# Designing a minibinder for a HicB family antitoxin

The target is a type II toxin-antitoxin system HicB family antitoxin from Eubacteriales.

Target sequence: MIKYQDIVLLNGILEESGTRFHVEYKNEETACVILPGECCLTEEARETAIKCIQEYYASKGEEVRFSEDGYYFSCVSKD

Starting binder: SLLSGSAERLMLKLMRIVIKNEPRMRRVKSDEDILEIAKLFALMVKQMAEETDEPDIHGIKRFIEERDEEFKRKFKKYALQYIKENQ

A model of the two together, with the target as the first chain:
């Protein structure tokens, strides 16, 4: 389940990463990845942002599932 | 007000966290924008209340449920004040 408190904490982590990506709460099942402007949108930045999201939820025992286009995600318990 | 002093301070802290996390609150806001942020705040309080028995959280949840217009008015007042102070 996507929780708003996790979105707040994750956005803090993403800010520290320097990628300029952030995430947005959509509903209890889904969050959205918000891209930076063109000057900051690189493959390295995207890979770093995805890793931050995955590592955040992994620390909570959860796996992140991204949509096919990579702009949406959900989380599920690893158990 | 039905909130204790500690619950009111917690409510203000949580409101600022939500406002800071929402880019829409960096400029002058319509009532619709403020209502959407207030909905995210109410959602956060509801989710927190499902995970804890802390009286302050449940007090805030009850306050929201009892006085929707008062909550909206207070939220707008503090949101605009916070934005003004951080520009």
């Amino acid at each position: 389940m996507i929780k708003y408190q996790d979105i707040v904490l994750l956005n803090g982590i993403l800010e520290e990463s320097g990628t300029r990506f952030h995430v947005e709460y959509k509903n209890e099942e889904t969050a959205c990845v918000i891209l930076p402007g063109e000057c900051c949108l690189t493959e390295e930045a995207r890979e770093t942002a995805i890793k931050c999201i995955q590592e955040y939820y992994a620390s909570k025992g959860e796996e992140v599932r991204f949509s096919e286009d990579g702009y949406y995600f959900s989380c599920v318990s690893k158990d | 007000s039905l909130l204790s002093g500690s619950a009111e301070r917690l409510m203000l802290k949580l409101m600022r966290i939500v406002i800071k996390n929402e880019p829409r609150m960096r400029r002058v806001k319509s009532d619709e924008d403020i209502l959407e942020i207030a909905k995210l705040f109410a959602l956060m309080v509801k989710q927190m209340a499902e995970e804890t028995d802390e009286p302050d959280i449940h007090g805030i949840k009850r306050f929201i449920e009892e006085r929707d217009e008062e909550f909206k008015r207070k939220f707008k007042k503090y949101a605009l004040q916070y934005i003004k102070e951080n520009q």

All structures and outcomes here are a structural model's predictions, plausible but not verified by experiment.

## The binder's scaffold and the rim of the interface

Problem: The binder's Gly59, in helix 4, has no lasting contact with the target. What does G59Q do?

Solution: It comes out far behind the starting design in the prediction, and the model finds no reliable binding position. The fold may need glycine's small size or flexibility here.

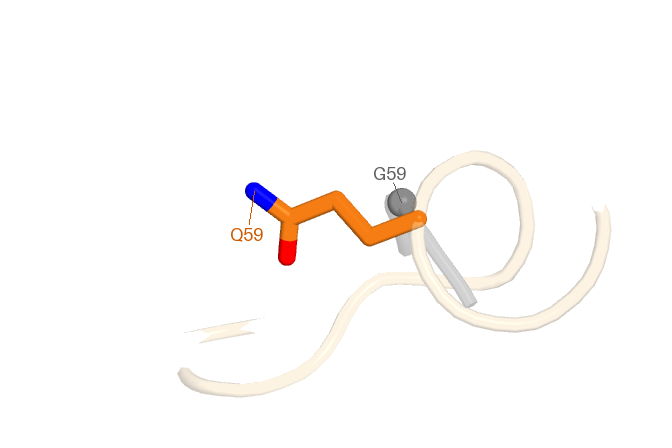
G59Q, with the old side chain gray and the new one orange; target residues, blue in close-ups, are too distant to appear. Each close-up shows one of several predicted models, with close polar atoms joined by dashes; only those that persist from model to model count as bonds in the text.

Problem: Asp31, in the binder's helix 3, also makes no steady target contact. How does D31E fare?

Solution: The modelled interaction gets much stronger, making this the best design so far. Glu31 has no steady contact either. Elsewhere, binder Val18 replaces Ile17 against target Val8, binder Pro23 meets target Asn11 and His22, and binder Asn21 loses hydrogen bonds to target Tyr4 and Asn11. The benefit appears indirect.

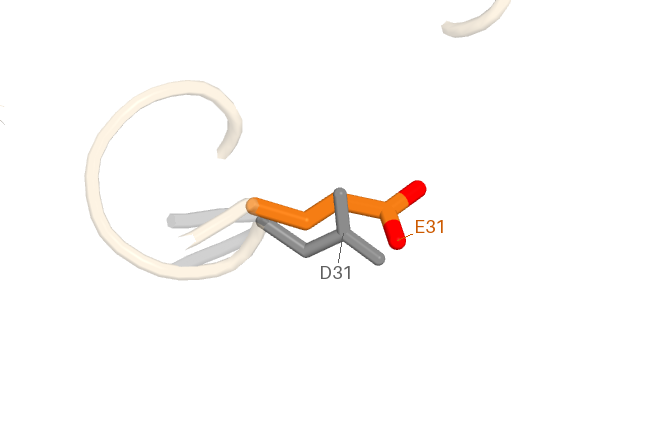
D31E, with no target residue close enough to draw.

Problem: The binder's Lys20, in helix 1, has no regular partner on the target. What follows from K20R, which keeps its charge?

Solution: A far weaker binder is expected, with no trustworthy placement on the target. The contacts do not explain why.

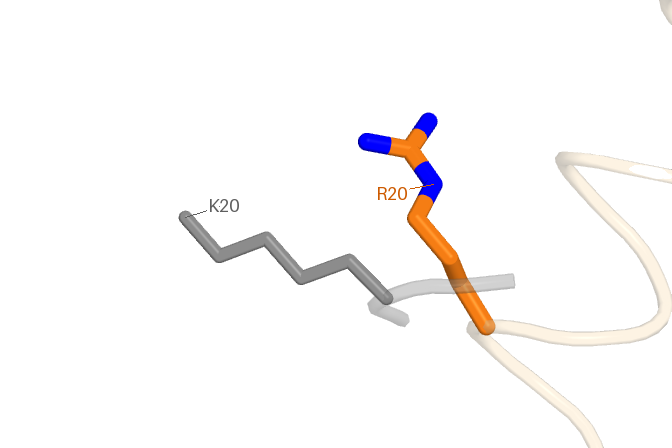
K20R, with no target residue nearby.

Problem: Phe41, in the binder's helix 3, only grazes target Tyr4. What happens with F41I?

Solution: The predicted effect is strongly negative, and the complex becomes uncertain. The ring may support the binder's own core in a way that branched isoleucine cannot.

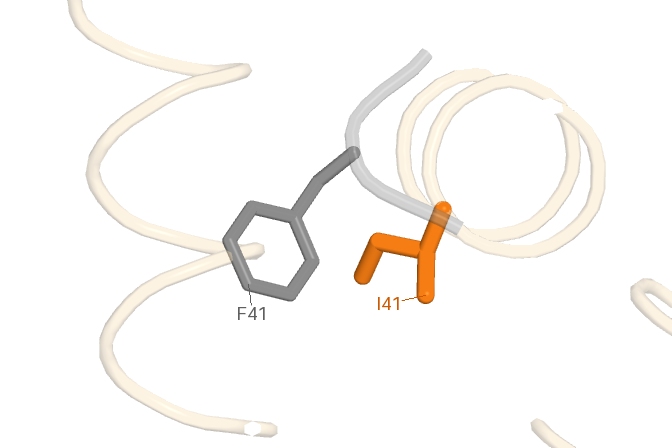
F41I, without any target residue in range.

Problem: The binder's Asp68, in helix 5, holds no steady target contact. How does D68P compare?

Solution: It is predicted to be helpful and joins D31E in the best design so far. Pro68 makes no lasting contact, but binder Asn21 now rests against target Asn11 and hydrogen-bonds to it through its own backbone. Binder Glu22 settles against target Tyr4, while binder Pro23 eases off target Asn11 and His22. Proline's rigidity may subtly adjust the scaffold.

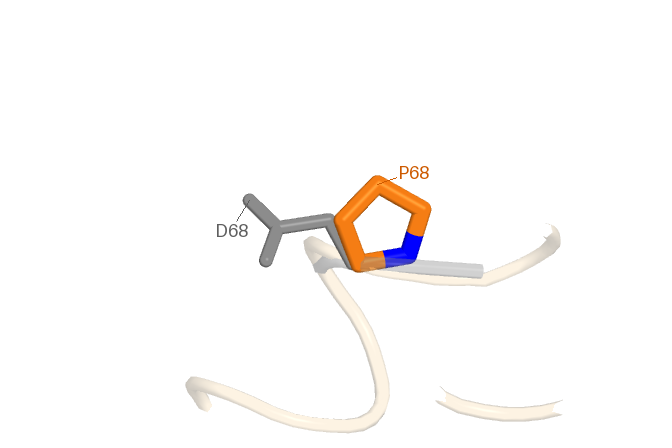
D68P, with no target residue near enough to show.

Problem: Pro23, in the binder's helix 2, brushes target Asn11, His22, Val23 and Glu24. What is the effect of P23L?

Solution: The variant comes out behind in the prediction. Leu23 finds no steady partner and the binder shifts, with its Ile17 replacing Val18 against target Val8 and its Asn21 rearranging hydrogen bonds. Proline may help shape the turn into helix 2.

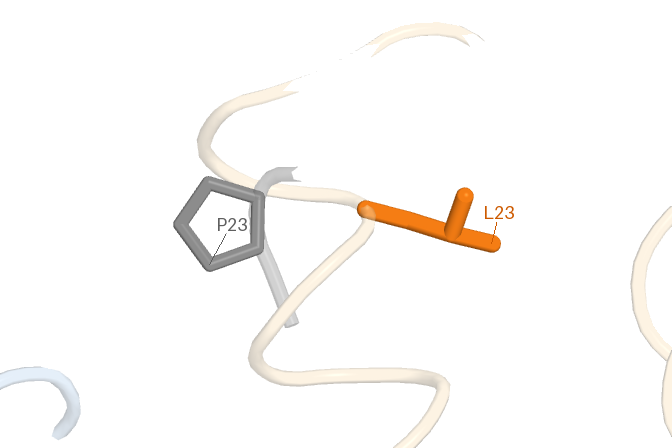
P23L, with no target residue in drawing range.

## Around the target's Lys3, Tyr4 and Asn11

Problem: The binder's Glu51, in helix 3, lies against target Lys3 and forms a salt bridge with it. What does E51W do?

Solution: It is predicted to be harmless but no improvement, so Glu51 stays. Trp51 merely skims target Gln5, and binder Val18 leaves target Val8. The salt bridge seems dispensable.

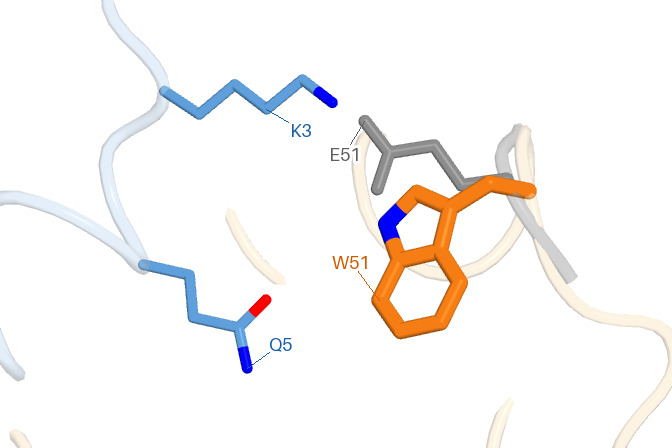
E51W beside target Lys3 and Gln5.

Problem: The binder's loop residue Glu22 leans on and hydrogen-bonds to target Tyr4, near the like-charged target Glu24. How does the charge reversal E22R fare?

Solution: The modelled interaction gets weaker. Arg22 hardly reaches Tyr4, binder Val18 loses that ring too, and binder Asn21 moves from target Asn11 toward Gly12. Holding Tyr4 probably matters more than relieving the repulsion.

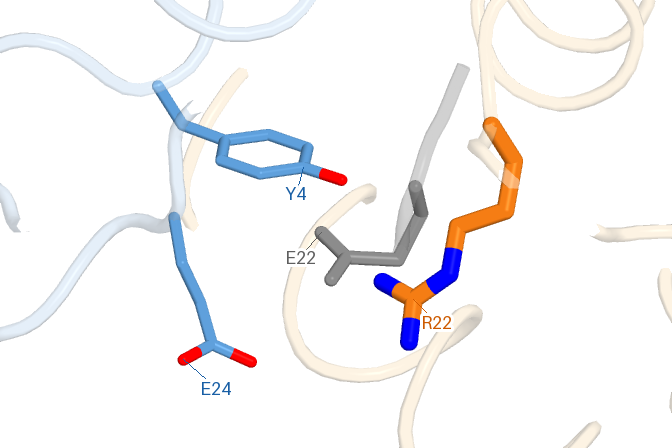
E22R with target Tyr4 and Glu24.

Problem: Asn21, in the binder's helix 1, sits against target Val8 and Asn11, with its backbone hydrogen-bonded to the latter. What comes of N21K?

Solution: The substitution is predicted to be very harmful, leaving no dependable binding arrangement. A long, charged lysine may fit poorly where compact, neutral asparagine meets the target's helix.

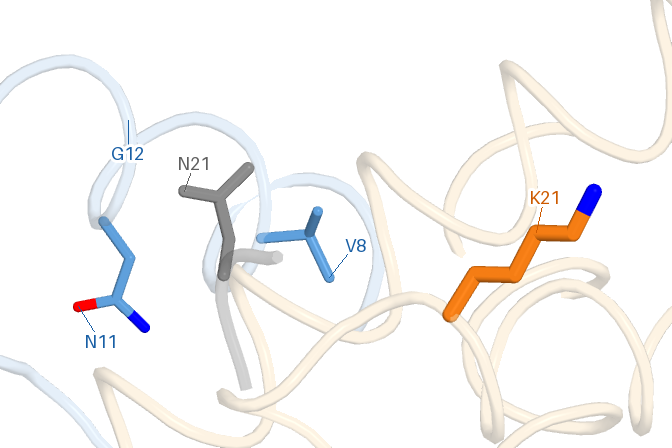
N21K near target Val8, Asn11 and Gly12.

## The target's tyrosines and neighbouring side chains

Problem: Leu40, in the binder's helix 3, contacts both Tyr4 and Tyr25 of the target. What does the shorter side chain of L40V do?

Solution: This variant is expected to be a much weaker binder. Val40 keeps Tyr4 but misses Tyr25, and binder Arg24 loses its salt bridge to target Glu24. Valine is probably too short to span the rings.

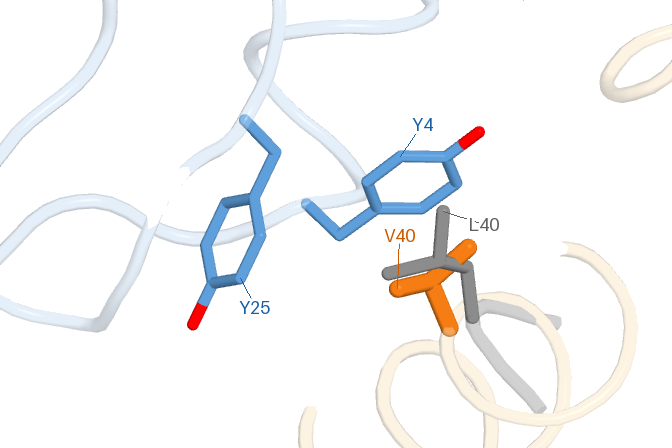
L40V with target Tyr4 and Tyr25.

Problem: What if L40K puts a long, charged side chain in place of the binder's leucine between those tyrosines?

Solution: The design falls far behind in the prediction. Lys40 also keeps only Tyr4, and binder Asn21 loses its hydrogen bond to target Asn11. Length alone seems insufficient, and a charge probably suits this hydrophobic spot poorly.

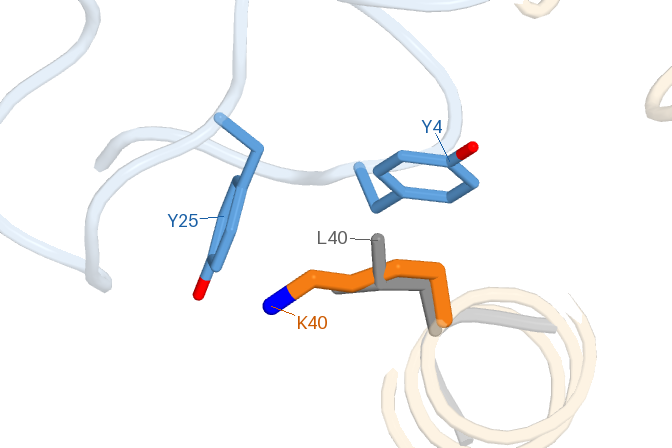
L40K beside target Tyr4 and Tyr25.

Problem: Arg27, in the binder's helix 2, forms a salt bridge with target Glu24. How does R27Y compare?

Solution: The predicted effect is negative. Tyr27 has no lasting target contact, and binder Asn21 lets go of target Asn11. Losing the charge pair is a likely cause.

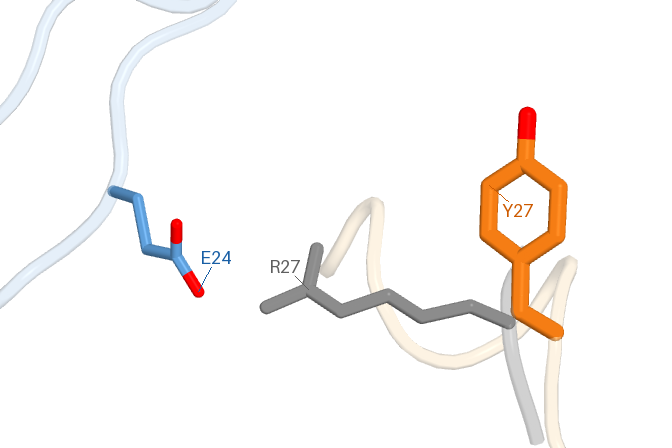
R27Y and target Glu24.

Problem: This step returns to the binder's Glu51, the salt-bridge partner of target Lys3. What happens with E51Y?

Solution: The modelled interaction is essentially unchanged, and Glu51 is retained. Tyr51 lies along Lys3 without a salt bridge, again suggesting that the charge is optional.

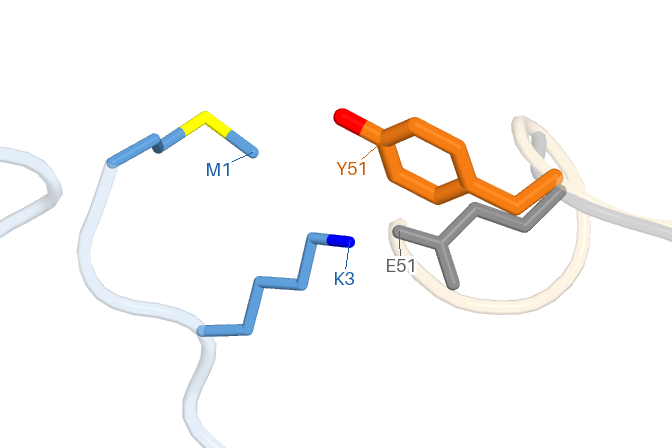
E51Y with target Met1 and Lys3.

Problem: What does R27V do, replacing the binder arginine that pairs with target Glu24 with a small hydrophobic residue?

Solution: A weaker binder is expected. Val27 makes no steady contact, and binder Arg24 loses its hydrogen bond to the backbone of target Tyr25. Like tyrosine, valine lacks the positive charge that probably matters here.

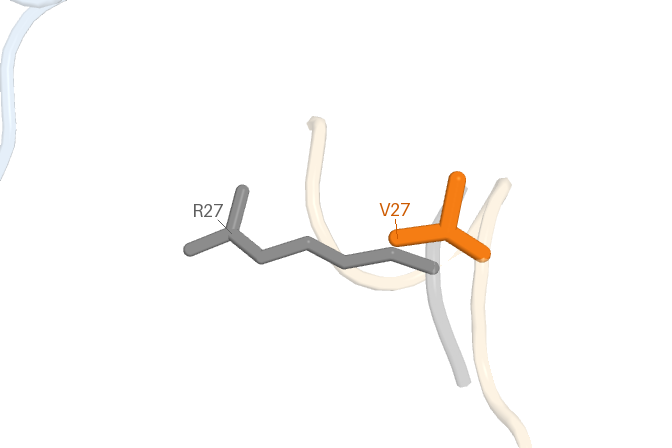
R27V, with no target residue close enough to appear.

Problem: L40A trims the binder's leucine, which touches target Tyr4 and Tyr25, to a methyl group. What is the result?

Solution: The modelled interaction gets much weaker. As with valine, only Tyr4 stays in contact, and the salt bridge from binder Arg24 to target Glu24 disappears. Insufficient reach is again the likely reason.

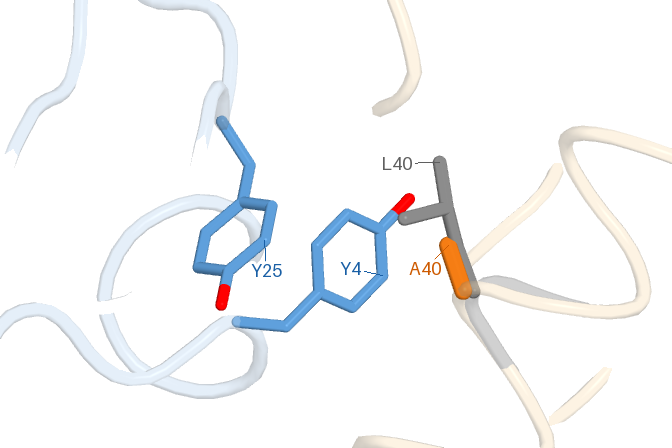
L40A alongside target Tyr4 and Tyr25.

Problem: The binder's Glu22 touches and hydrogen-bonds to target Tyr4, close to acidic target Glu24. How does the uncharged E22M fare?

Solution: It comes out far behind in the prediction. Met22 still touches Tyr4, but the hydrogen bond is gone. Binder Val18 leaves Tyr4 and binder Asn21 leaves target Asn11, while binder Arg26 gains a salt bridge with target Glu15. Both substitutions at position 22 lose the Tyr4 hydrogen bond, suggesting that it anchors the loop.

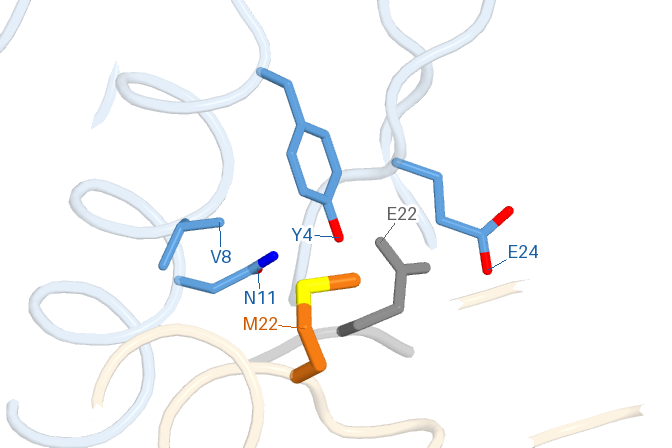
E22M among target Tyr4, Val8, Asn11 and Glu24.

Problem: Arg24, in the binder's helix 2, lies against target Glu24 in a salt bridge and hydrogen-bonds to the backbone of target Tyr25, near the like-charged target Lys26. What does R24A do?

Solution: It is predicted to be harmful. Ala24 keeps none of these contacts, and binder Asn21 slips off target Asn11. Arginine's attractions probably outweigh any repulsion from Lys26.

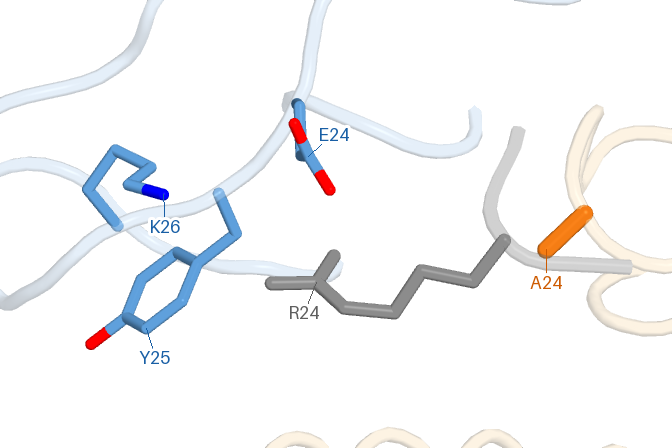
R24A with target Glu24, Tyr25 and Lys26.

Problem: L40F sets an aromatic ring where the binder's leucine spans target Tyr4 and Tyr25. How does it compare?

Solution: It comes out about level in the prediction, so Leu40 stays. Phe40 reaches both tyrosines, though some contacts elsewhere loosen, including binder Val18 with target Val8. Among the substitutions at position 40, only this one keeps Tyr25, which suggests that bridging both rings is what counts.

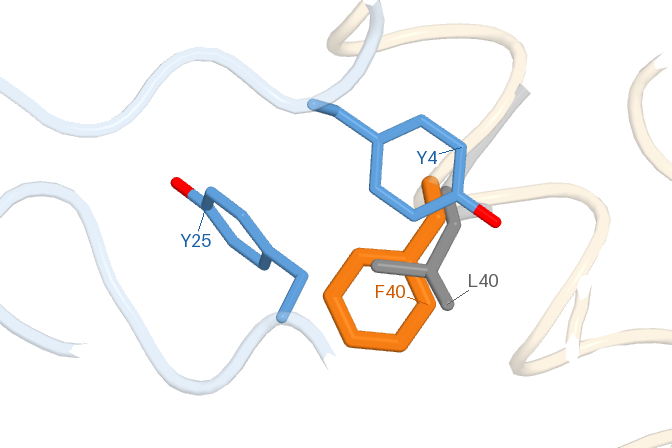
L40F with target Tyr4 and Tyr25.

## The whole interface

The best design overall is D31E/D68P. It is expected to be a much stronger binder than the starting design, and its interface is modelled with confidence.

Final binder: SLLSGSAERLMLKLMRIVIKNEPRMRRVKSEEDILEIAKLFALMVKQMAEETDEPDIHGIKRFIEERPEEFKRKFKKYALQYIKENQ

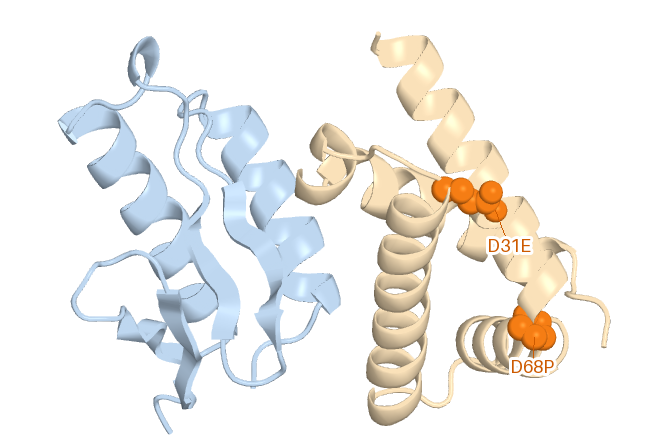
The final complex, with the target pale blue, the binder pale orange and the side chains changed by D31E/D68P as orange spheres.

The predictions favor a large hydrophobic side chain at binder position 40, leucine or phenylalanine, bridging target Tyr4 and Tyr25. Small or charged residues are best avoided there. The binder's Val18, Leu43, Met44 and Met48 add contacts across target Tyr4, Gln5, Val8 and Tyr25, and its Gln47 hydrogen-bonds to the Tyr4 backbone, though none of these was varied.

Among the binder's polar residues, they favor compact Asn21 against target Val8 and Asn11, Glu22 hydrogen-bonded to target Tyr4, and Arg24 and Arg27 paired with target Glu24. Removing that hydrogen bond or either positive charge is disfavored. Binder position 51, beside target Lys3, tolerates glutamate or an aromatic ring.

Binder residues with little or no target contact matter too: the predictions favor Glu31 and Pro68, and keeping Lys20, Pro23, Phe41 and Gly59 over the replacements tried.